The target is a right-handed beta helix domain-containing protein from an Acidobacteriota bacterium.

Target sequence: MQGSNNSLRWNETTGNGYAVPNDDFGIGILSGDNNLVEENTAYGNTNGIIIFPPATNTRVRGNVVVGNPPIQQSTGVPGTAGVDIWDQSAPGATSFDKNICVTGVNAPCPNLAPSQVPRKPGL

Starting minibinder sequence: SVVIERQEEDYLVLRAPSGRRYYAYIIKKRNEKGEPVYFYLITDLETGQQYFHKVNAETEEEANRDLLEYVLSLD

Predicted complex (target, then binder):
Amino acid sequence: MQGSNNSLRWNETTGNGYAVPNDDFGIGILSGDNNLVEENTAYGNTNGIIIFPPATNTRVRGNVVVGNPPIQQSTGVPGTAGVDIWDQSAPGATSFDKNICVTGVNAPCPNLAPSQVPRKPGL
Amino acid sequence: SVVIERQEEDYLVLRAPSGRRYYAYIIKKRNEKGEPVYFYLITDLETGQQYFHKVNAETEEEANRDLLEYVLSLD
């Protein structure tokens, strides 16, 4: 995503990138101001969500960002895999709320809680 | 068939016919229309390989049945 004052909602992104390049992503905020990333699903990518350095006042909330990458199958280099959420923006430029994620760089991951759904179905 | 070896509120442990075991973390959400959606983050307990499965179902029981068929396809 580039531009400002946009919303990226209800998207599903998967299978983006391969083990060699660590900068591929399911969702990327390349630049811009006041963008909202909400209620998306990103899985099976090298990185789930990346917020790049030029982006400002980015809000990232309620996303399911898990299994990025699903495993290091082709690199042969342990620990070089991407993460679910990688915040490369300036300190304070991105805010996070209610995302489900396991791994992250400069992001509040892990965040896996039993009641991430607003209400429990009939259990 | 795939068997549920353990069931808790937010996860399942599954065993496939080959004997392979999986841990399925359950994420329960609602879609844009307010309808239930079930997400499963599945980890092969021997390899660490992860899979993701999304199910639109009215109940968790229906969603879990769909999950079992999906895991069978991995076996």
């Amino acid at each position: 995503m580039q531009g400002s004052n946009n919303s990226l909602r209800w998207n599903e992104t998967t299978g983006n990138g391969y083990a060699v390049p660590n900068d591929d992503f399911g969702i990327g905020i390349l630049s811009g101001d006041n963008n909202l990333v909400e209620e998306n699903t990103a899985y099976g990518n090298t990185n789930g969500i990346i917020i790049f350095p030029p982006a400002t006042n980015t809000r990232v909330r309620g996303n399911v960002v898990v299994g990025n990458p699903p495993i290091q199958q082709s690199t042969g280099v342990p620990g070089t895999a991407g993460v679910d959420i990688w915040d490369q923006s300036a300190p304070g430029a991105t805010s996070f709320d209610k995302n489900i994620c396991v791994t992250g760089v400069n992001a509040p991951c892990p965040n896996l809680a039993p009641s991430q759904v607003p209400r429990k179905p009939g259990l | 068939s795939v068997v549920i070896e353990r069931q808790e509120e937010d996860y399942l442990v599954l065993r496939a016919p080959s004997g392979r075991r999986y841990y399925a973390y359950i994420i329960k959400k609602r879609n844009e229309k307010g309808e239930p959606v079930y997400f499963y983050l599945i980890t092969d307990l021997e390899t660490g390989q992860q899979y993701f499965h999304k199910v639109n179902a009215e109940t968790e029981e229906e969603a879990n049945r769909d999950l079992l068929e999906y895991v069978l396809s991995l076996d």

All structures and binding effects described here are computational predictions, not experimental measurements.

The first round mutates binder lysine 28 to tyrosine and lysine 54 to alanine, and predicted binding is much lower than for the starting design, which remains the baseline. Binder Lys28 has no stable target contact, but Lys54 forms a salt bridge with target Glu12. Alanine cannot pair with that charge, which may explain why the variant has no reliable placement.

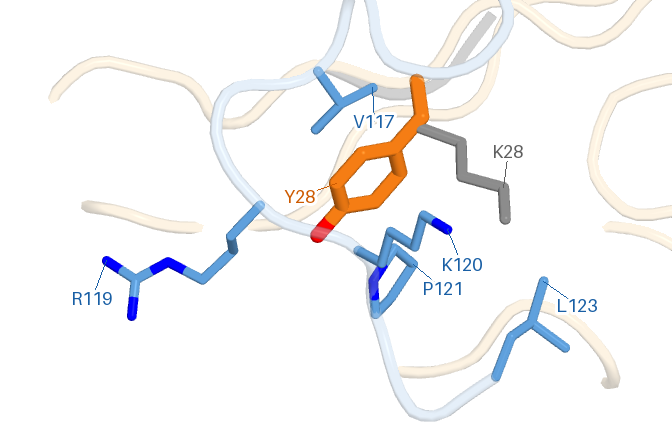
Lysine 28 to tyrosine near target Val117, Arg119 and Pro121, with the old side chain gray, the new one orange and target residues blue. The close-ups each come from a single predicted structure, whose polar contacts are dashed; the description keeps to bonds found in a majority of the models.

Following the binder mutations tyrosine 38 to aspartate and phenylalanine 52 to tyrosine, predicted binding is greatly reduced. Tyr38 makes no lasting contact, whereas Phe52 rests against target Thr41, Tyr43, Val64 and Val66. The variant's position is uncertain, but an added hydroxyl may be costly to bury in this largely nonpolar patch.

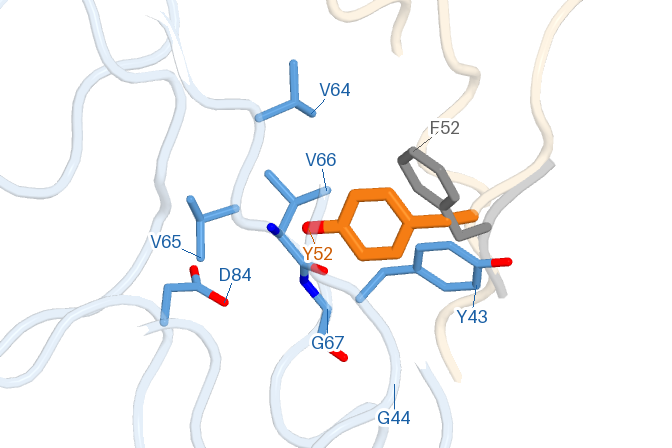
Phenylalanine 52 to tyrosine, with target Tyr43, Val64 and Val66.

When binder lysine 28 is mutated to tyrosine and leucine 41 to glutamate, binding is expected to weaken sharply. Leu41, on the fourth strand, covers target Val66. A carboxylate there would face hydrocarbon, a plausible reason why no clear binding mode emerges.

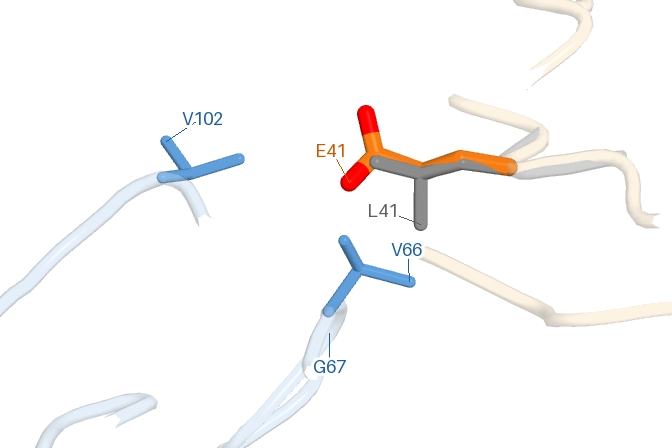
Leucine 41 to glutamate, with target Val66, Gly67 and Val102.

Comparing binder tyrosine 25 to arginine plus lysine 29 to histidine with the baseline, the prediction strongly favors the baseline. Tyr25 has no consistent partner, but Lys29 forms a salt bridge with target Glu39 and a hydrogen bond to the backbone of target Gly62. Histidine, shorter and mostly neutral, probably cannot supply both.

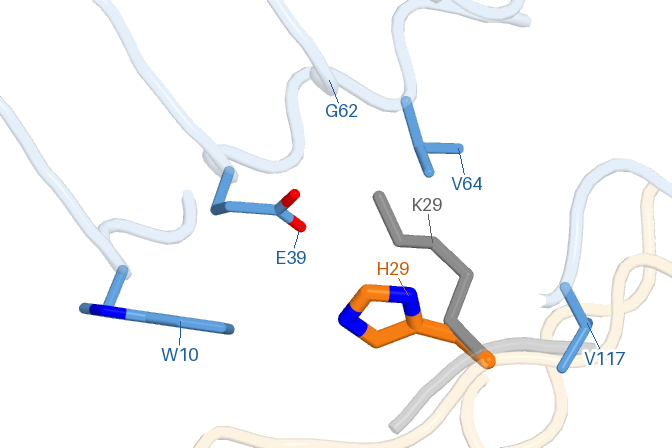
Lysine 29 to histidine, with target Trp10, Glu39 and Gly62.

For binder lysine 29 to serine with leucine 41 to phenylalanine, computed binding is far lower. Serine lacks the charge to pair with target Glu39, and phenylalanine may crowd target Val66. Either could contribute, and the variant yields no dependable structure to check.

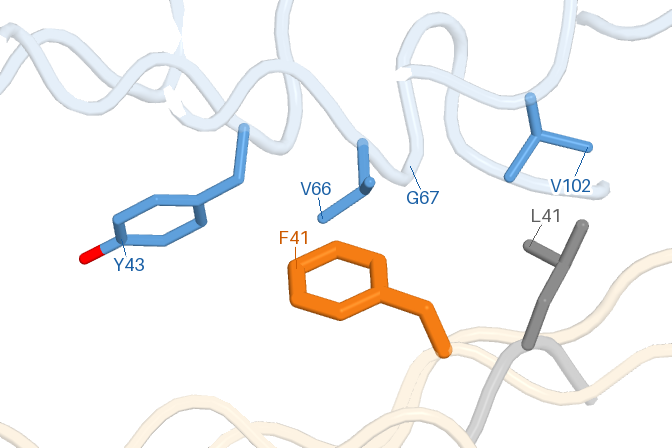
Leucine 41 to phenylalanine, with target Tyr43, Val66 and Val102.

After the binder mutations glutamine 49 to glutamate and glutamine 50 to methionine, modelled binding is reduced. On the baseline's fifth strand, Gln49 lies against target Ile71, while Gln50 touches target Pro70 and shares a backbone hydrogen bond with it. Methionine could in principle keep that bond, so altered side-chain packing or the new charge beside Ile71 may underlie the uncertain placement.

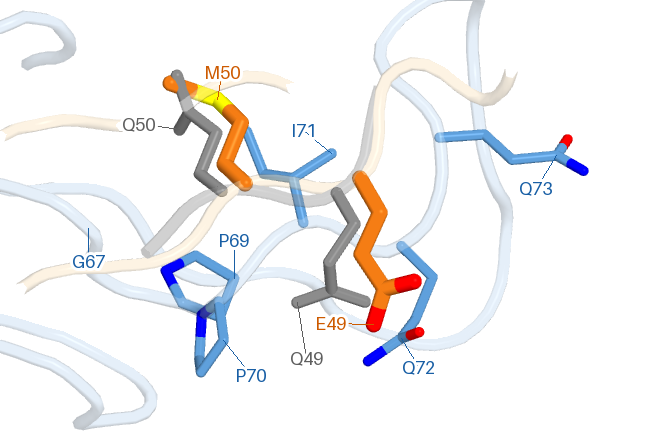
Glutamine 49 to glutamate and glutamine 50 to methionine, with target Pro69, Pro70 and Ile71.

When binder arginine 30 is mutated to glutamine and phenylalanine 39 to isoleucine, predicted binding stays about the same. Position 30 only grazes target Trp10 before and after. Ile39 loses the contact that Phe39 makes with target Thr41, and the binder shifts, so that contact appears dispensable. Neither mutation is carried forward.

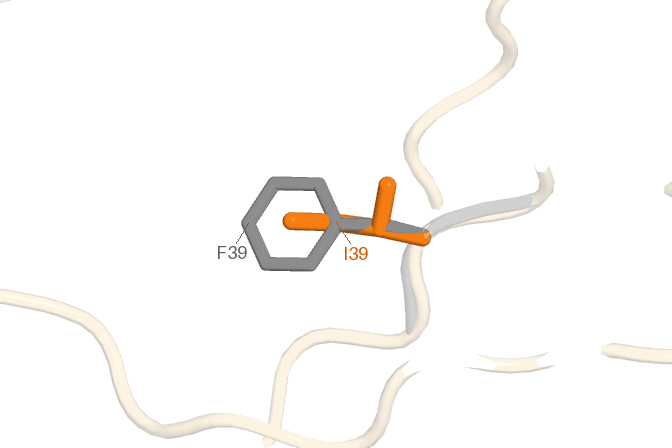
Phenylalanine 39 to isoleucine, with no target residue near enough to draw.

Setting binder lysine 28 to arginine and glutamate 32 to asparagine against the baseline gives the baseline a large predicted advantage. Glu32, in a loop, leans on target Trp10, and the shorter asparagine may not reach the ring. Arginine keeps the charge at position 28, although that does not rule it out as a cause.

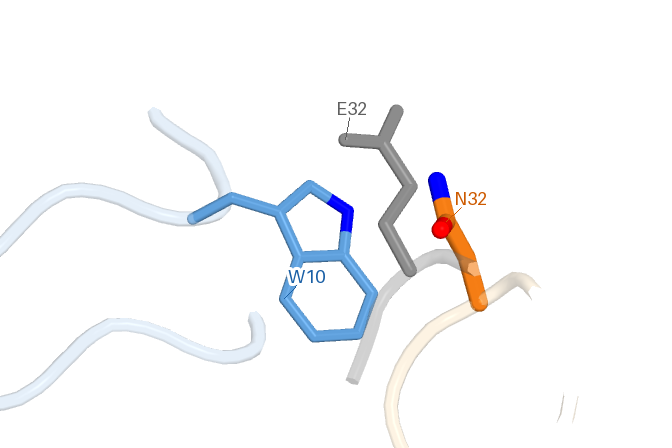
Glutamate 32 to asparagine, with target Trp10.

For binder tyrosine 25 to lysine with tyrosine 38 to tryptophan, predicted binding is much lower. Neither tyrosine steadily engages the target and the variant cannot be placed with confidence, so the contacts do not explain this result.

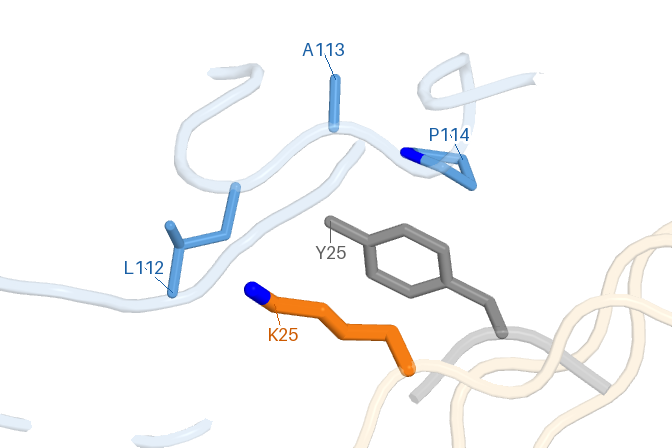
Tyrosine 25 to lysine, with target Leu112, Ala113 and Pro114.

Following binder tyrosine 25 to aspartate and glutamine 50 to leucine, computed binding falls steeply. Aspartate may bring an unpaired charge toward the nonpolar target loop around Leu112, while branched leucine may fit target Pro70 less well than glutamine. Both readings are tentative, as the bound arrangement is unresolved.

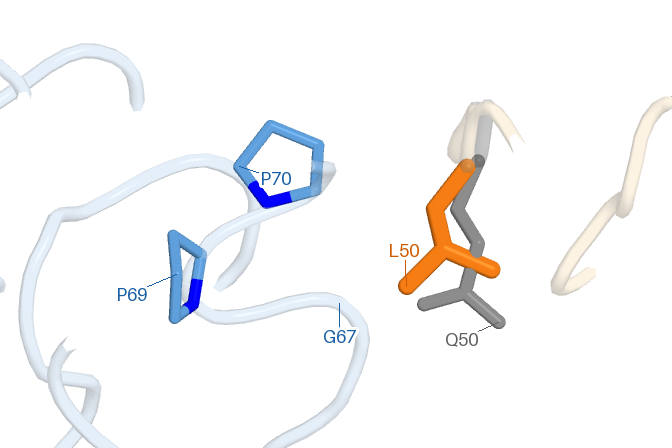
Glutamine 50 to leucine, with target Gly67, Pro69 and Pro70.

When binder lysine 28 is mutated to histidine and phenylalanine 52 to tyrosine, binding is expected to weaken greatly. This second loss with Tyr52 suggests that the target patch around Tyr43 and Val66 prefers a plain phenyl ring, though neither round tests the mutation alone.

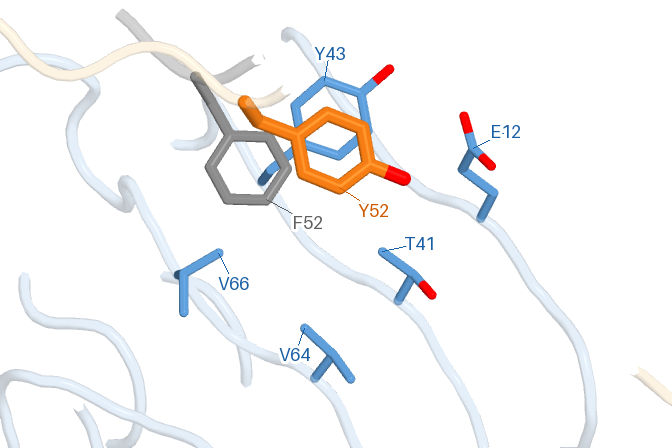
Phenylalanine 52 to tyrosine, with target Glu12, Thr41, Tyr43 and Val66.

Between the baseline and a binder carrying isoleucine 27 to glutamate and glutamate 32 to glutamine, the prediction heavily favors the baseline. Ile27, on the third strand, nestles against target Val64 and Ile100, where glutamate would probably shed water without gaining a partner. Gln32 may also alter the contact with target Trp10.

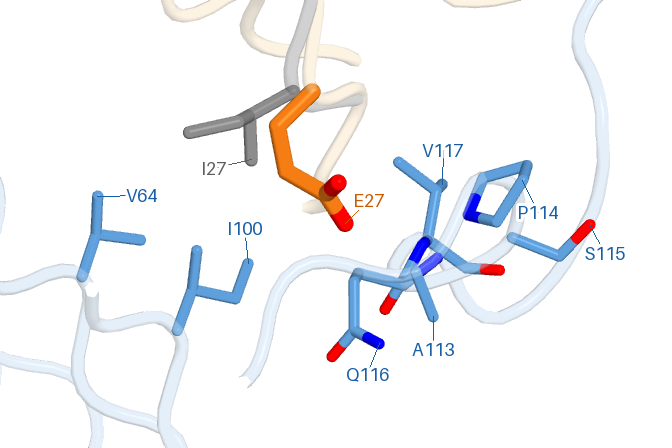
Isoleucine 27 to glutamate, with target Val64 and Ile100.

For binder glutamate 9 to aspartate with lysine 28 to isoleucine, modelled binding is lower. Neither loop position 9 nor strand position 28 holds a target contact before or after, leaving the loss unexplained.

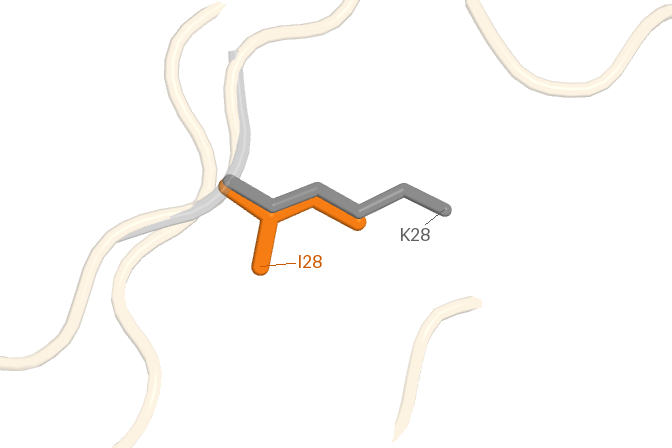
Lysine 28 to isoleucine, with no target residue close enough to show.

After binder glutamine 50 is mutated to methionine and lysine 54 to asparagine, predicted binding is greatly reduced. Neutral asparagine, like alanine earlier, cannot form the salt bridge with target Glu12. That is a likely cost, although the change beside target Pro70 may add to it.

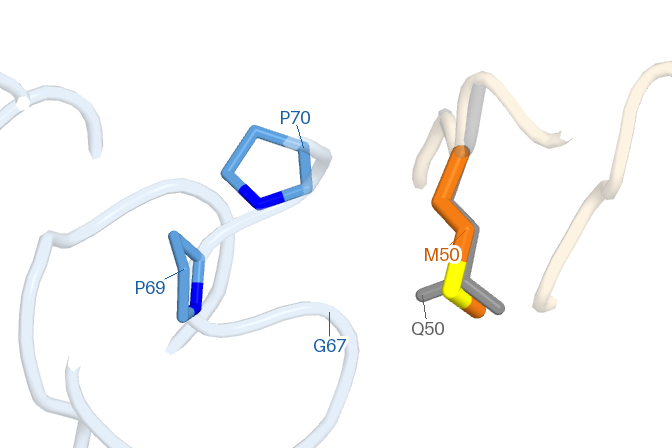
Glutamine 50 to methionine, with target Gly67, Pro69 and Pro70.

When binder isoleucine 27 is mutated to phenylalanine and leucine 41 to tyrosine, binding is predicted to weaken. The original aliphatic pair covers target Val64, Val66 and Ile100. The variant finds no well-defined position, perhaps because the rings are too bulky for this surface.

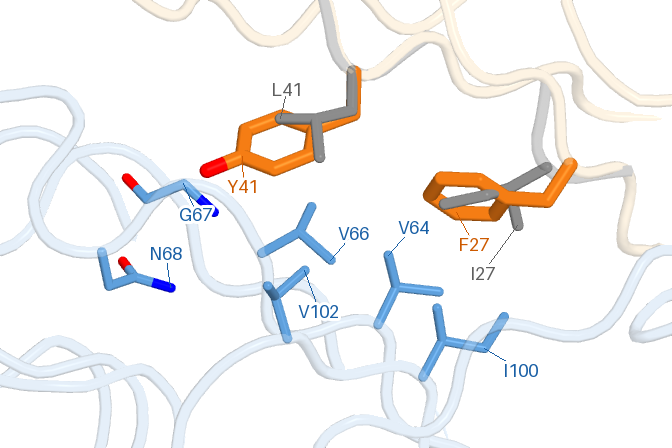
Isoleucine 27 to phenylalanine and leucine 41 to tyrosine, with target Val64, Val66 and Ile100.

Weighing binder lysine 28 to tryptophan and glutamine 50 to isoleucine against the baseline, the computed advantage lies with the baseline by a wide margin. A hydrophobic residue again replaces the glutamine beside target Pro70. However, every variant that changes Lys28 also loses, so the cause remains ambiguous.

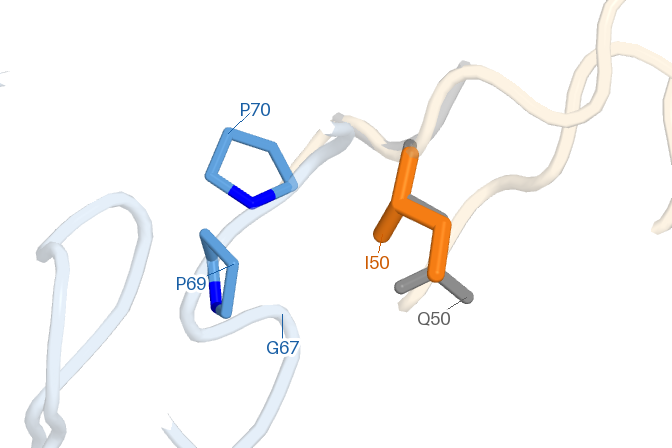
Glutamine 50 to isoleucine, with target Gly67, Pro69 and Pro70.

For binder glutamate 9 to proline with tyrosine 25 to asparagine, predicted binding is higher. The binder shifts, and Asn25 settles against target Leu112, where tyrosine has no stable contact. A small neutral amide may suit this target loop better than tyrosine or the charged residues tried earlier. Position 9 still has no steady partner, but proline could help by stiffening its loop. Both mutations enter the new baseline.

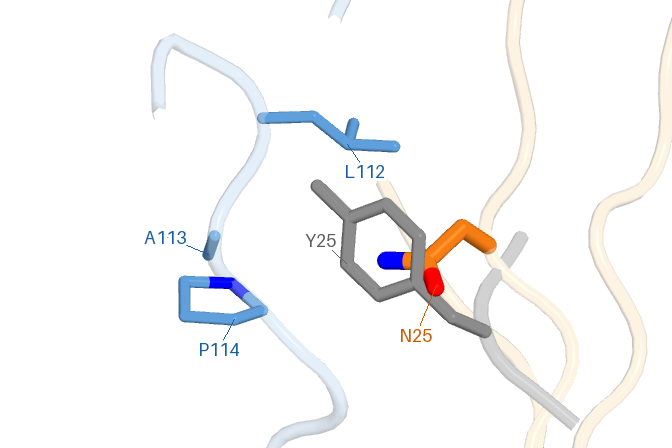
Tyrosine 25 to asparagine, with target Leu112, Ala113 and Pro114.

Following binder phenylalanine 39 to methionine and lysine 54 to arginine, predicted binding is enhanced over this new baseline. There Phe39 touches target Thr41 and Val64, whereas Met39 keeps only Val64. Arg54 preserves the salt bridge with target Glu12. Flexible methionine may fit more easily, or arginine's guanidinium may pair better with the carboxylate, but the effects are not separated. Both mutations are kept.

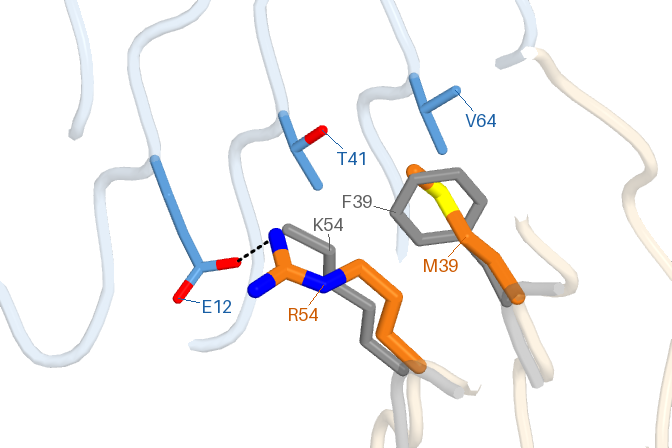
Phenylalanine 39 to methionine and lysine 54 to arginine, with target Glu12, Thr41 and Val64.

The best design therefore combines glutamate 9 to proline, tyrosine 25 to asparagine, phenylalanine 39 to methionine and lysine 54 to arginine. It is predicted to bind far better than the starting design, and its interface is modelled with confidence.

Final sequence: SVVIERQEPDYLVLRAPSGRRYYANIIKKRNEKGEPVYMYLITDLETGQQYFHRVNAETEEEANRDLLEYVLSLD

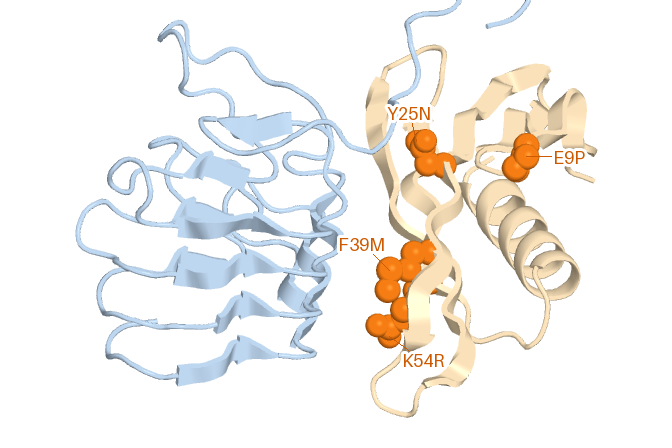
The final complex, with the target pale blue, the binder pale orange and side chains that differ from the start as orange spheres.

The predictions favor a binder whose strands lay a hydrophobic center over the target's valines. Binder Ile27 meets target Val64, Val66, Ile100 and Leu112; Met39 meets target Val64; Leu41 meets target Val66; and Phe52 spans target Thr41, Tyr43 and Val66. Medium-sized aliphatic residues appear preferable at binder positions 27 and 41, and phenylalanine at 52, while position 39 is more tolerant.

Around this center, they favor long positive side chains: binder Lys29 for target Glu39 and the Gly62 backbone, and arginine or lysine at 54 for target Glu12. A small neutral residue seems to suit position 25, where the final asparagine touches target Leu112 and hydrogen-bonds to the backbone of target Ala113. At the rim, binder Gln49 and Gln50 hold target Ile71 and Pro70, Glu32 meets target Trp10, Tyr23 meets target Pro114 and Ser115, and Leu45 meets target Pro118.

The predictions disfavor binders with acidic or aromatic residues at 27 and 41, tyrosine at 52, a charge at 25, hydrophobic replacements at 50, or no positive charge at 29 or 54. They also support keeping Glu32 and Lys28, although the latter has no evident interface role. Because every mutation is tested with a partner, these preferences are inferences from pairs of changes.